User: A leucine on a helix of the target, an HPr domain-containing protein from Eubacteriales, meets aromatic rings from both chains of this antibody Fv.
Target: MQEYRIKLNNTGEVREFVRAAERCPFDIDVYYNHIFVDGKSILGMMGLDLGQTLNVRCNGSDEAFEAFLREFPERRGNVA
Starting design: VH: EVTLKESGPALVKPTQTLTLTCTFSGFSLSTPLLFVGWIRQPPGKALEWLANIFWNDFKNYNPSLKNRLTISKDTSKNQVVLTMTNMDPVDTATYYCARGTPDGFGVWGQGTMVTVSS VL: DIQMTQSPSSLSASVGDRVTITCLASEDISKHLAWYQQKPGKAPKLLIYAASSLQSGVPSRFSGSGSGTDYTLTISSLQPEDFATYYCQQYDELSLTFGGGTKVEIK

The two are predicted to dock like this:
């Protein structure tokens, strides 16, 4: 089981995350503040507080998904 | 038991503002991941989604109606309110509120018919 | 916006028939699709979410399938209580859209 810390700043990034997660053959759980959601559930993921640091728990390993997650670090700086 | 009920005027004149209230019981909109949505249905026609409001006050609107819609909630009263401005006869429909979860709209109110005419 | 095209718009069938309703999305919706049943004068009832997952309490004669842009609701053996209008609804994006509906009538 592997865990990552990311930040999703808008609904477009959420949709990209869900689509990337859906390509994985294993479960992906997303949580913060004891709120857990299926990373493959678009309605669940859209209901999360944006701008929070999210914990992503992978019940497997996928090189492409891990590379994708590195594009959404928890500290992305203030570019906007 | 989860229930929702729509209330508001049955008749509205063109150009007036419609205010609809969804009063619900059996759940709180402070519970994470829950949302309430509004869906309308003109007589004999298909369902049309209007707006959602989430537990964390996130809101989303039908883009074709966005300029006319405002959704809000009062968690202490178990109420969600939809306001729709500049009503027109084509807006005549049954208006539903429904509770949403990550699995979709599982529980619906009975609906309230709103007629827009002079 | 993602457009949902439902076919047929109506059909007539007998009790015991296998009924198939299709829903076409204007773009890939990744199985983010729900099916609703609505009887005259009543609110819609959720049947299926995530393209193929049965909602609790829904009879097993209802099934959903599909991927990408093409989705199907099947009733394996039509019962008298199944005469209704059926709607698909995509939730792949925040702008939710319904199909135009399929009315299933008794023959």
How should I read the mutants?

Advisor: Every structure and binding effect here is computed rather than measured. Numbering is sequential along each chain. Binder residues carry VH or VL; the others, including that leucine, Leu43, are the target's. Each mutant is built on and compared with the current lead, initially the starting design.

User: Could you help me understand how VH Leu33Val + VH Phe58Tyr affects recognition?

Advisor: Predicted recognition looks essentially the same, so neither mutation is kept. In CDR-H1, VH Leu33 rests against Ile35 and Val37 on a target strand, whereas the shorter valine only grazes Val37 and Gly44. VH Tyr58 brushes Met46, as phenylalanine does, and also Thr11. Hydrogen bonds from VL Ser30 to Glu22 and from the VL Asp92 backbone to Arg15 disappear without evident cost.

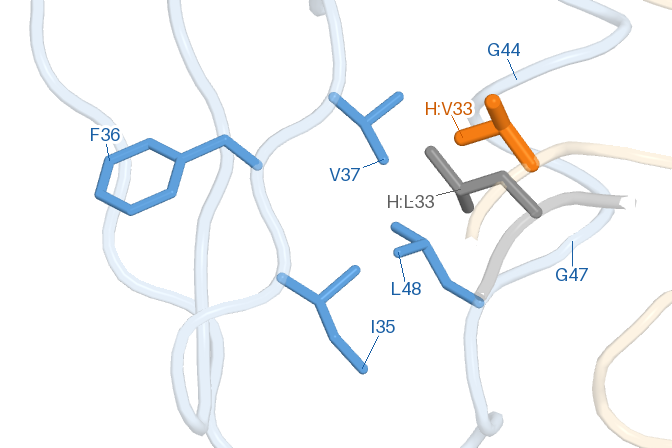
VH Leu33Val near Ile35, Val37 and Gly44, with the old side chain gray, the new one orange and target residues blue. Only one of the repeated predictions is pictured each time, with dashes for its possible hydrogen bonds; the text follows the consensus of the predictions, so the two can differ.

User: Which direction does affinity move with VH Phe58Tyr alone?

Advisor: Predicted affinity stays put, and so does the current lead. Either ring skims Met46, and tyrosine adds a faint touch on Thr11. Its hydroxyl apparently finds little to do there.

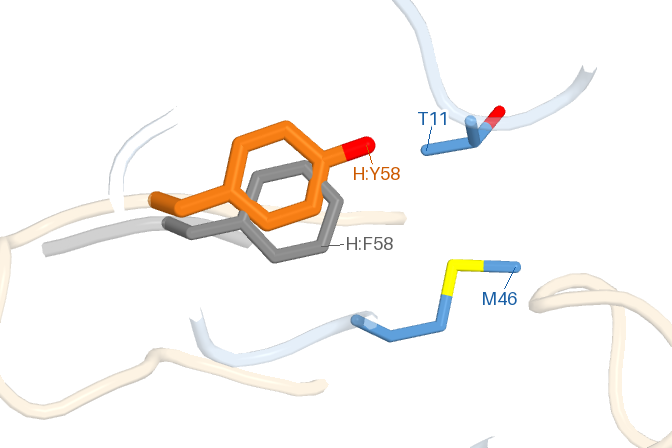
VH Phe58Tyr beside target Thr11 and Met46.

User: Summarise the binding consequence of VH Pro102Asn + VL Asp92Leu.

Advisor: Reduced binding is predicted, and the pair is dropped. In the current lead, VH Pro102 of CDR-H3 lies against Gly44, while VL Asp92 of CDR-L3 forms salt bridges with Arg15 and Arg19. The mutant has no reliable placement. Losing proline's rigid ring or putting a hydrophobic leucine among charges could be responsible, but the effects cannot be separated.

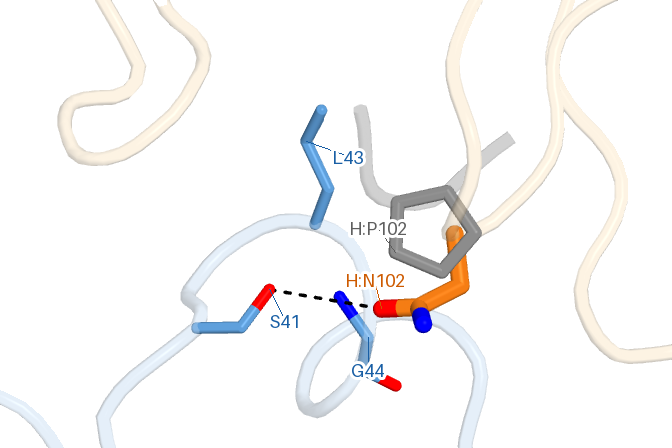
VH Pro102Asn with target Ser41, Leu43 and Gly44.

User: How does VH Gly104Tyr fare against the current lead?

Advisor: It fares far worse in the prediction, so glycine stays. This CDR-H3 residue only just reaches Leu43, and with tyrosine the binding geometry becomes uncertain. There may be no room for a ring, or the loop may need glycine's backbone freedom.

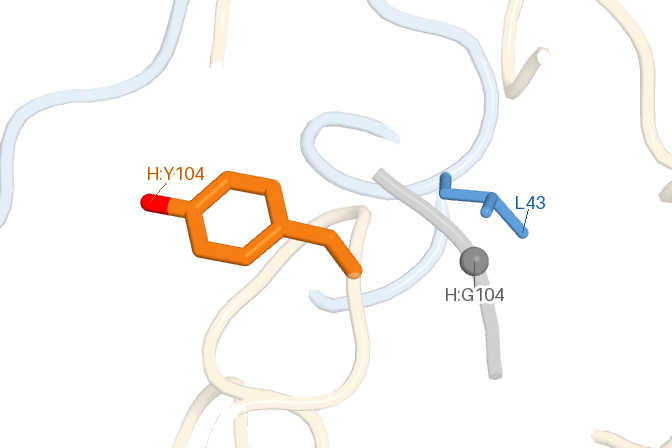
VH Gly104Tyr near target Leu43.

User: Tell me what VH Pro32Arg + VH Phe54Asn does to affinity.

Advisor: It lowers predicted affinity sharply, and neither mutation is retained. VH Pro32 of CDR-H1 normally sits against Ile35, and VH Phe54 of CDR-H2 covers Gly47. The mutant cannot be placed with confidence. Both mutations put polar groups where nonpolar packing was, so either could be at fault.

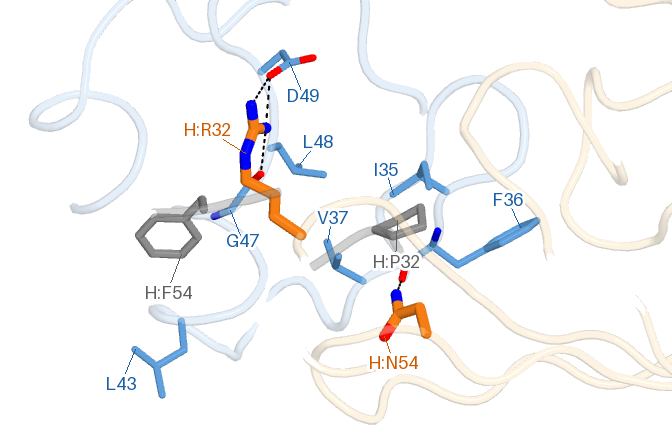
VH Pro32Arg + VH Phe54Asn around target Ile35, Val37, Leu43 and Gly47.

User: Is binding better after VL Leu94Phe, or not?

Advisor: Not better; it is predicted to be about unchanged, so leucine stays. This CDR-L3 leucine contacts Thr11 and Met46. Phenylalanine keeps both and reaches Val14, while VH Phe54 and VH Phe58 settle against Met46. The extra packing brings no clear benefit.

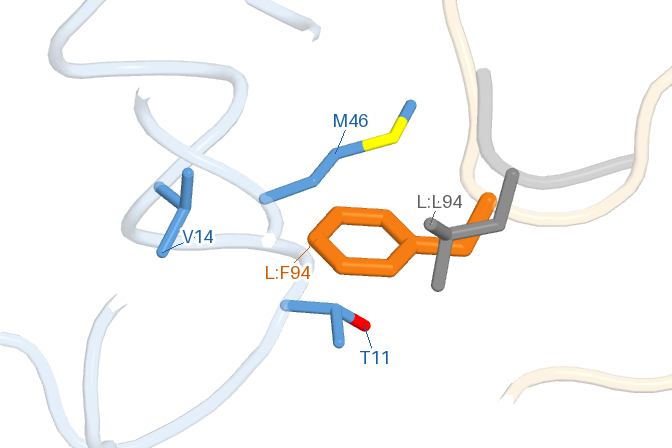
VL Leu94Phe among target Thr11, Val14 and Met46.

User: I wonder what VL His32Val does to recognition of the target.

Advisor: Modelled recognition suffers badly, and the mutation is discarded. In CDR-L1, VL His32 hydrogen-bonds to Glu22 and leans on Ile42. The mutant has no dependable pose. Valine is shorter and its side chain cannot hydrogen-bond, so it probably cannot replace histidine's combination of reach and polarity.

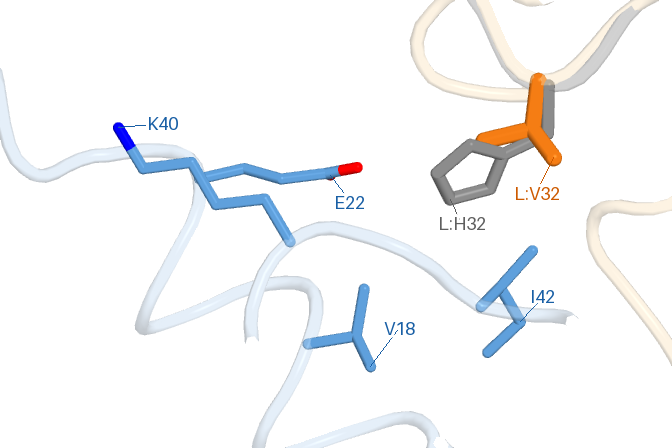
VL His32Val laid onto the earlier design's pose, with target Glu22, Lys40 and Ile42.

User: Which way does affinity move with VH Phe35Val + VL Leu94Gly?

Advisor: Steeply downward, by prediction, so the current lead stands. VH Phe35 in CDR-H1 is one of the rings against Leu43, and VL Leu94 meets Thr11 and Met46. How the mutant would sit is unclear. Both mutations remove hydrophobic bulk, plausibly leaving these surfaces uncovered, though neither can be blamed alone.

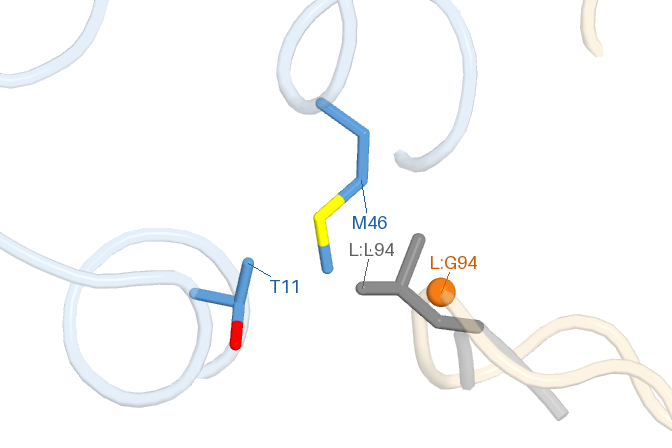
VL Leu94Gly beside target Thr11 and Met46.

User: Sum up the binding consequence of VL Leu94Asp.

Advisor: Essentially unaltered binding is expected, and the mutation is not adopted. Aspartate gives up leucine's contact with Met46 but stays against Thr11 and hydrogen-bonds to it. The polar gain may offset the lost packing.

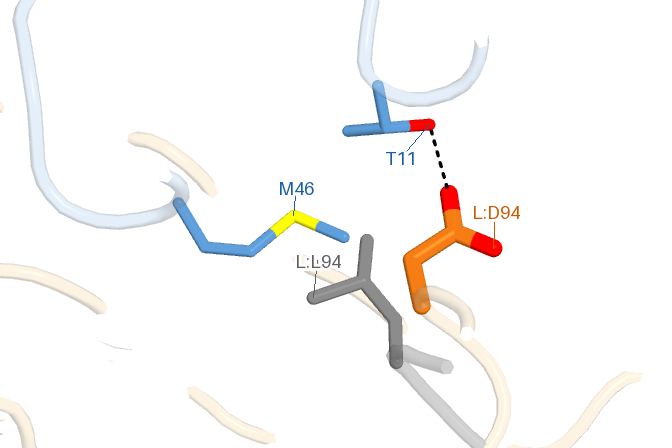
VL Leu94Asp with target Thr11 and Met46.

User: Briefly, how does VH Phe54Leu compare with the current lead?

Advisor: It is predicted to fare far worse, so phenylalanine remains. The ring lies over Gly47, whereas the leucine mutant yields no trustworthy arrangement. Glycine leaves the target's backbone exposed, and a flat ring probably covers it better than a branched side chain. Hydrophobicity alone seems insufficient.

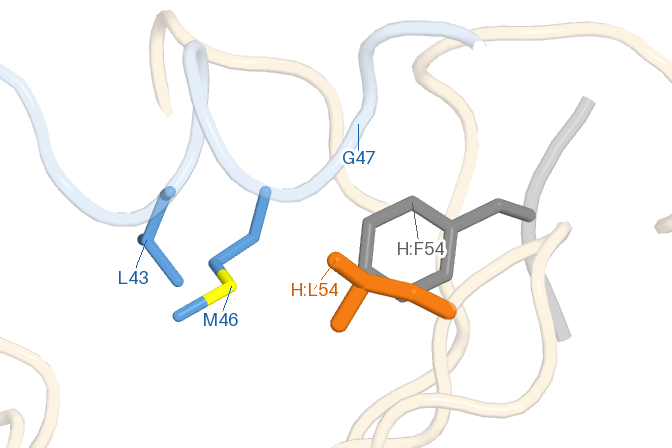
VH Phe54Leu near target Leu43, Met46 and Gly47.

User: Tell me what VH Thr101Asp + VL Asp92Arg does to affinity.

Advisor: It raises predicted affinity greatly, and this mutant becomes the current lead. VH position 101, in CDR-H3, only grazes Leu43 before and after. The charge reversal at VL position 92 trades salt bridges with Arg15 and Arg19 for one with Glu22, although it leaves a positive charge close to Arg19.

Elsewhere, VH Leu33 and VH Trp55 gain packing against Gly47, and VH Asn56 gains a hydrogen bond to the Met46 backbone. VH Trp55 leaves Ile35, and hydrogen bonds from VH Asn56 to Asp49 and from the VL Asp28 backbone to Arg19 are lost. The new salt bridge and a closer fit around Gly47 may explain the gain, but neither mutation is tested alone.

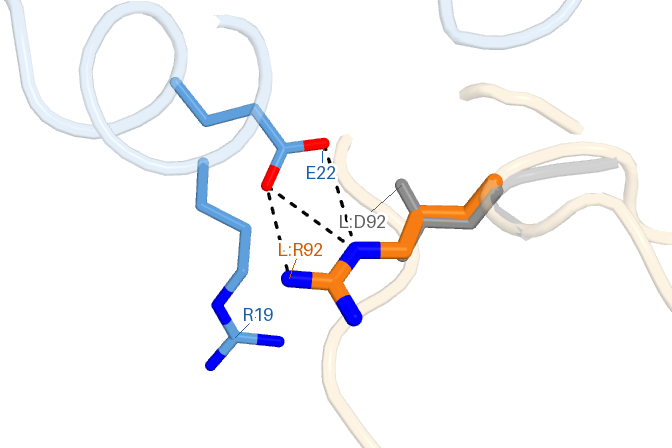
VL Asp92Arg with target Arg19 and Glu22, the old binder laid onto the new pose.

User: Is binding better after VL Tyr91Phe, or not?

Advisor: No, predicted binding is worse, and tyrosine stays. Either ring at this CDR-L3 position contacts Leu43. VL Arg92 gains packing against Glu22, but VH Pro102 loses its contact with Leu43. The hydroxyl may help position the neighbouring loops, though no direct target contact explains its value.

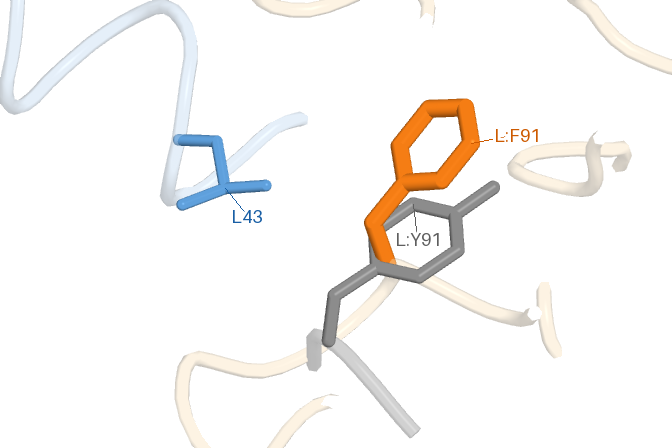
VL Tyr91Phe beside target Leu43.

User: Help me understand the effect of VH Pro32Phe + VL Leu94Phe on recognition.

Advisor: Predicted recognition suffers greatly, so both are dropped. VH Phe32 keeps the Ile35 contact and adds target Tyr32. VL Phe94 keeps Ile42 and Met46, leucine's partners in the current lead, and adds Thr11. VL Glu93 gains salt bridges with Arg15 and Arg19, and VL Arg92 rests against Arg19, while VH Pro102 loses Leu43 and VL His32 loses Ser41.

These contacts do not readily explain so large a fall. The earlier tolerance of VL Leu94Phe casts suspicion on losing the loop-shaping proline, but that comparison comes from a different background.

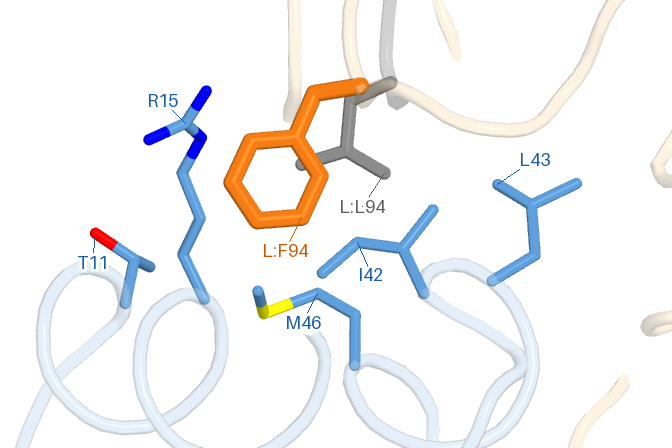
VL Leu94Phe among target Thr11, Ile42 and Met46.

User: Which direction does affinity take with VH Phe35His + VH Phe54Tyr?

Advisor: Far downward in the prediction, leaving the current lead in place. VH His35 has no lasting target contact where phenylalanine meets Leu43. VH Tyr54 gives up the packing on Gly47 and merely brushes Leu43. More polar rings seem poorly suited to this nonpolar patch, although each mutation's share is unknown.

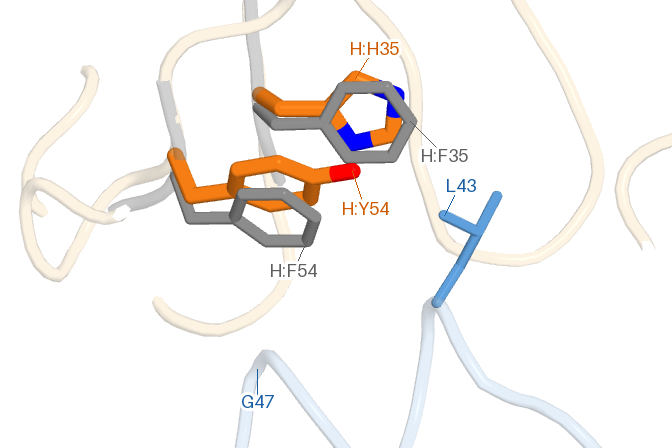
VH Phe35His + VH Phe54Tyr with target Leu43 and Gly47.

User: Summarise the binding consequence of VH Trp55Ser.

Advisor: Enhanced binding is predicted, and this mutant becomes the current lead. The CDR-H2 tryptophan hydrogen-bonds to the Gly47 backbone and lies against Gly47 and Asp49, whereas serine makes no persistent contact. Meanwhile, VL Arg92 no longer sits close to the like charge of Arg19. Lost contacts cannot explain a gain, but removing the bulky ring may let the Fv settle more comfortably.

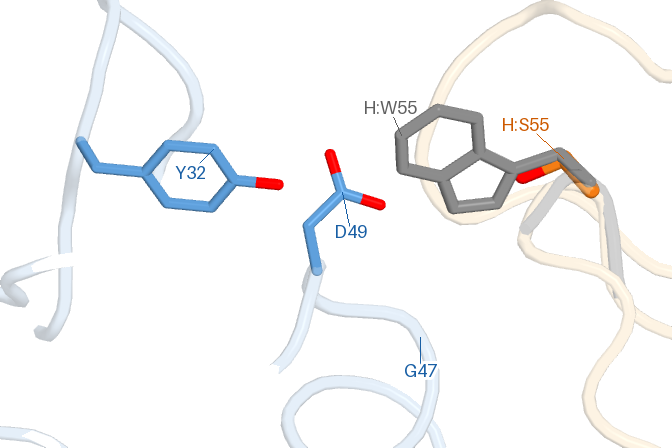
VH Trp55Ser near target Tyr32, Gly47 and Asp49.

User: Which design is best overall?

Advisor: The one carrying VH Trp55Ser + VH Thr101Asp + VL Asp92Arg. It is predicted to bind far better than the start, and its interface is modelled with confidence.
Final design: VH: EVTLKESGPALVKPTQTLTLTCTFSGFSLSTPLLFVGWIRQPPGKALEWLANIFSNDFKNYNPSLKNRLTISKDTSKNQVVLTMTNMDPVDTATYYCARGDPDGFGVWGQGTMVTVSS VL: DIQMTQSPSSLSASVGDRVTITCLASEDISKHLAWYQQKPGKAPKLLIYAASSLQSGVPSRFSGSGSGTDYTLTISSLQPEDFATYYCQQYRELSLTFGGGTKVEIK

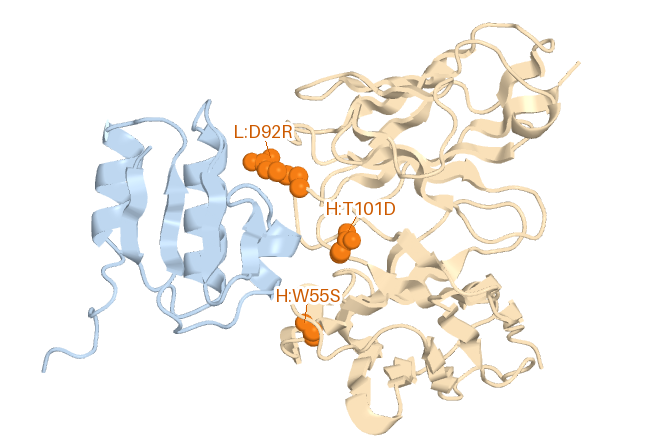
The whole final complex, with the target pale blue, the binder pale orange and side chains that differ from the start as orange spheres.

User: What does this target want from a binder?

Advisor: The predictions favor close, largely nonpolar cover of the helix around Leu43 and Gly47. VH Phe35, VH Phe54, VH Pro102 and VL Tyr91 surround Leu43, with VH Phe54 also over Gly47. Alongside, VH Pro32 and VH Leu33 meet the strand at Ile35, and VH Phe58 and VL Leu94 cover Met46.

Polar side chains complete the fit: VH Asn56 hydrogen-bonds to the backbone from Met46 to Leu48, VL His32 bonds to the Lys40 backbone, and VL Arg92, favored together with VH Asp101, pairs with Glu22. Small serine is preferred to tryptophan at VH position 55. VH positions 33 and 58 and VL position 94 tolerate some change, at least in the starting design.

The predictions argue against leucine at VH 54, valine at VL 32, a bulky ring at VH 104 and removing the VL Tyr91 hydroxyl. Paired mutations also suggest caution in replacing VH Phe35 or either contacting proline. Above all, they favor preserving the fit around Leu43 and Gly47 over simply adding contacts.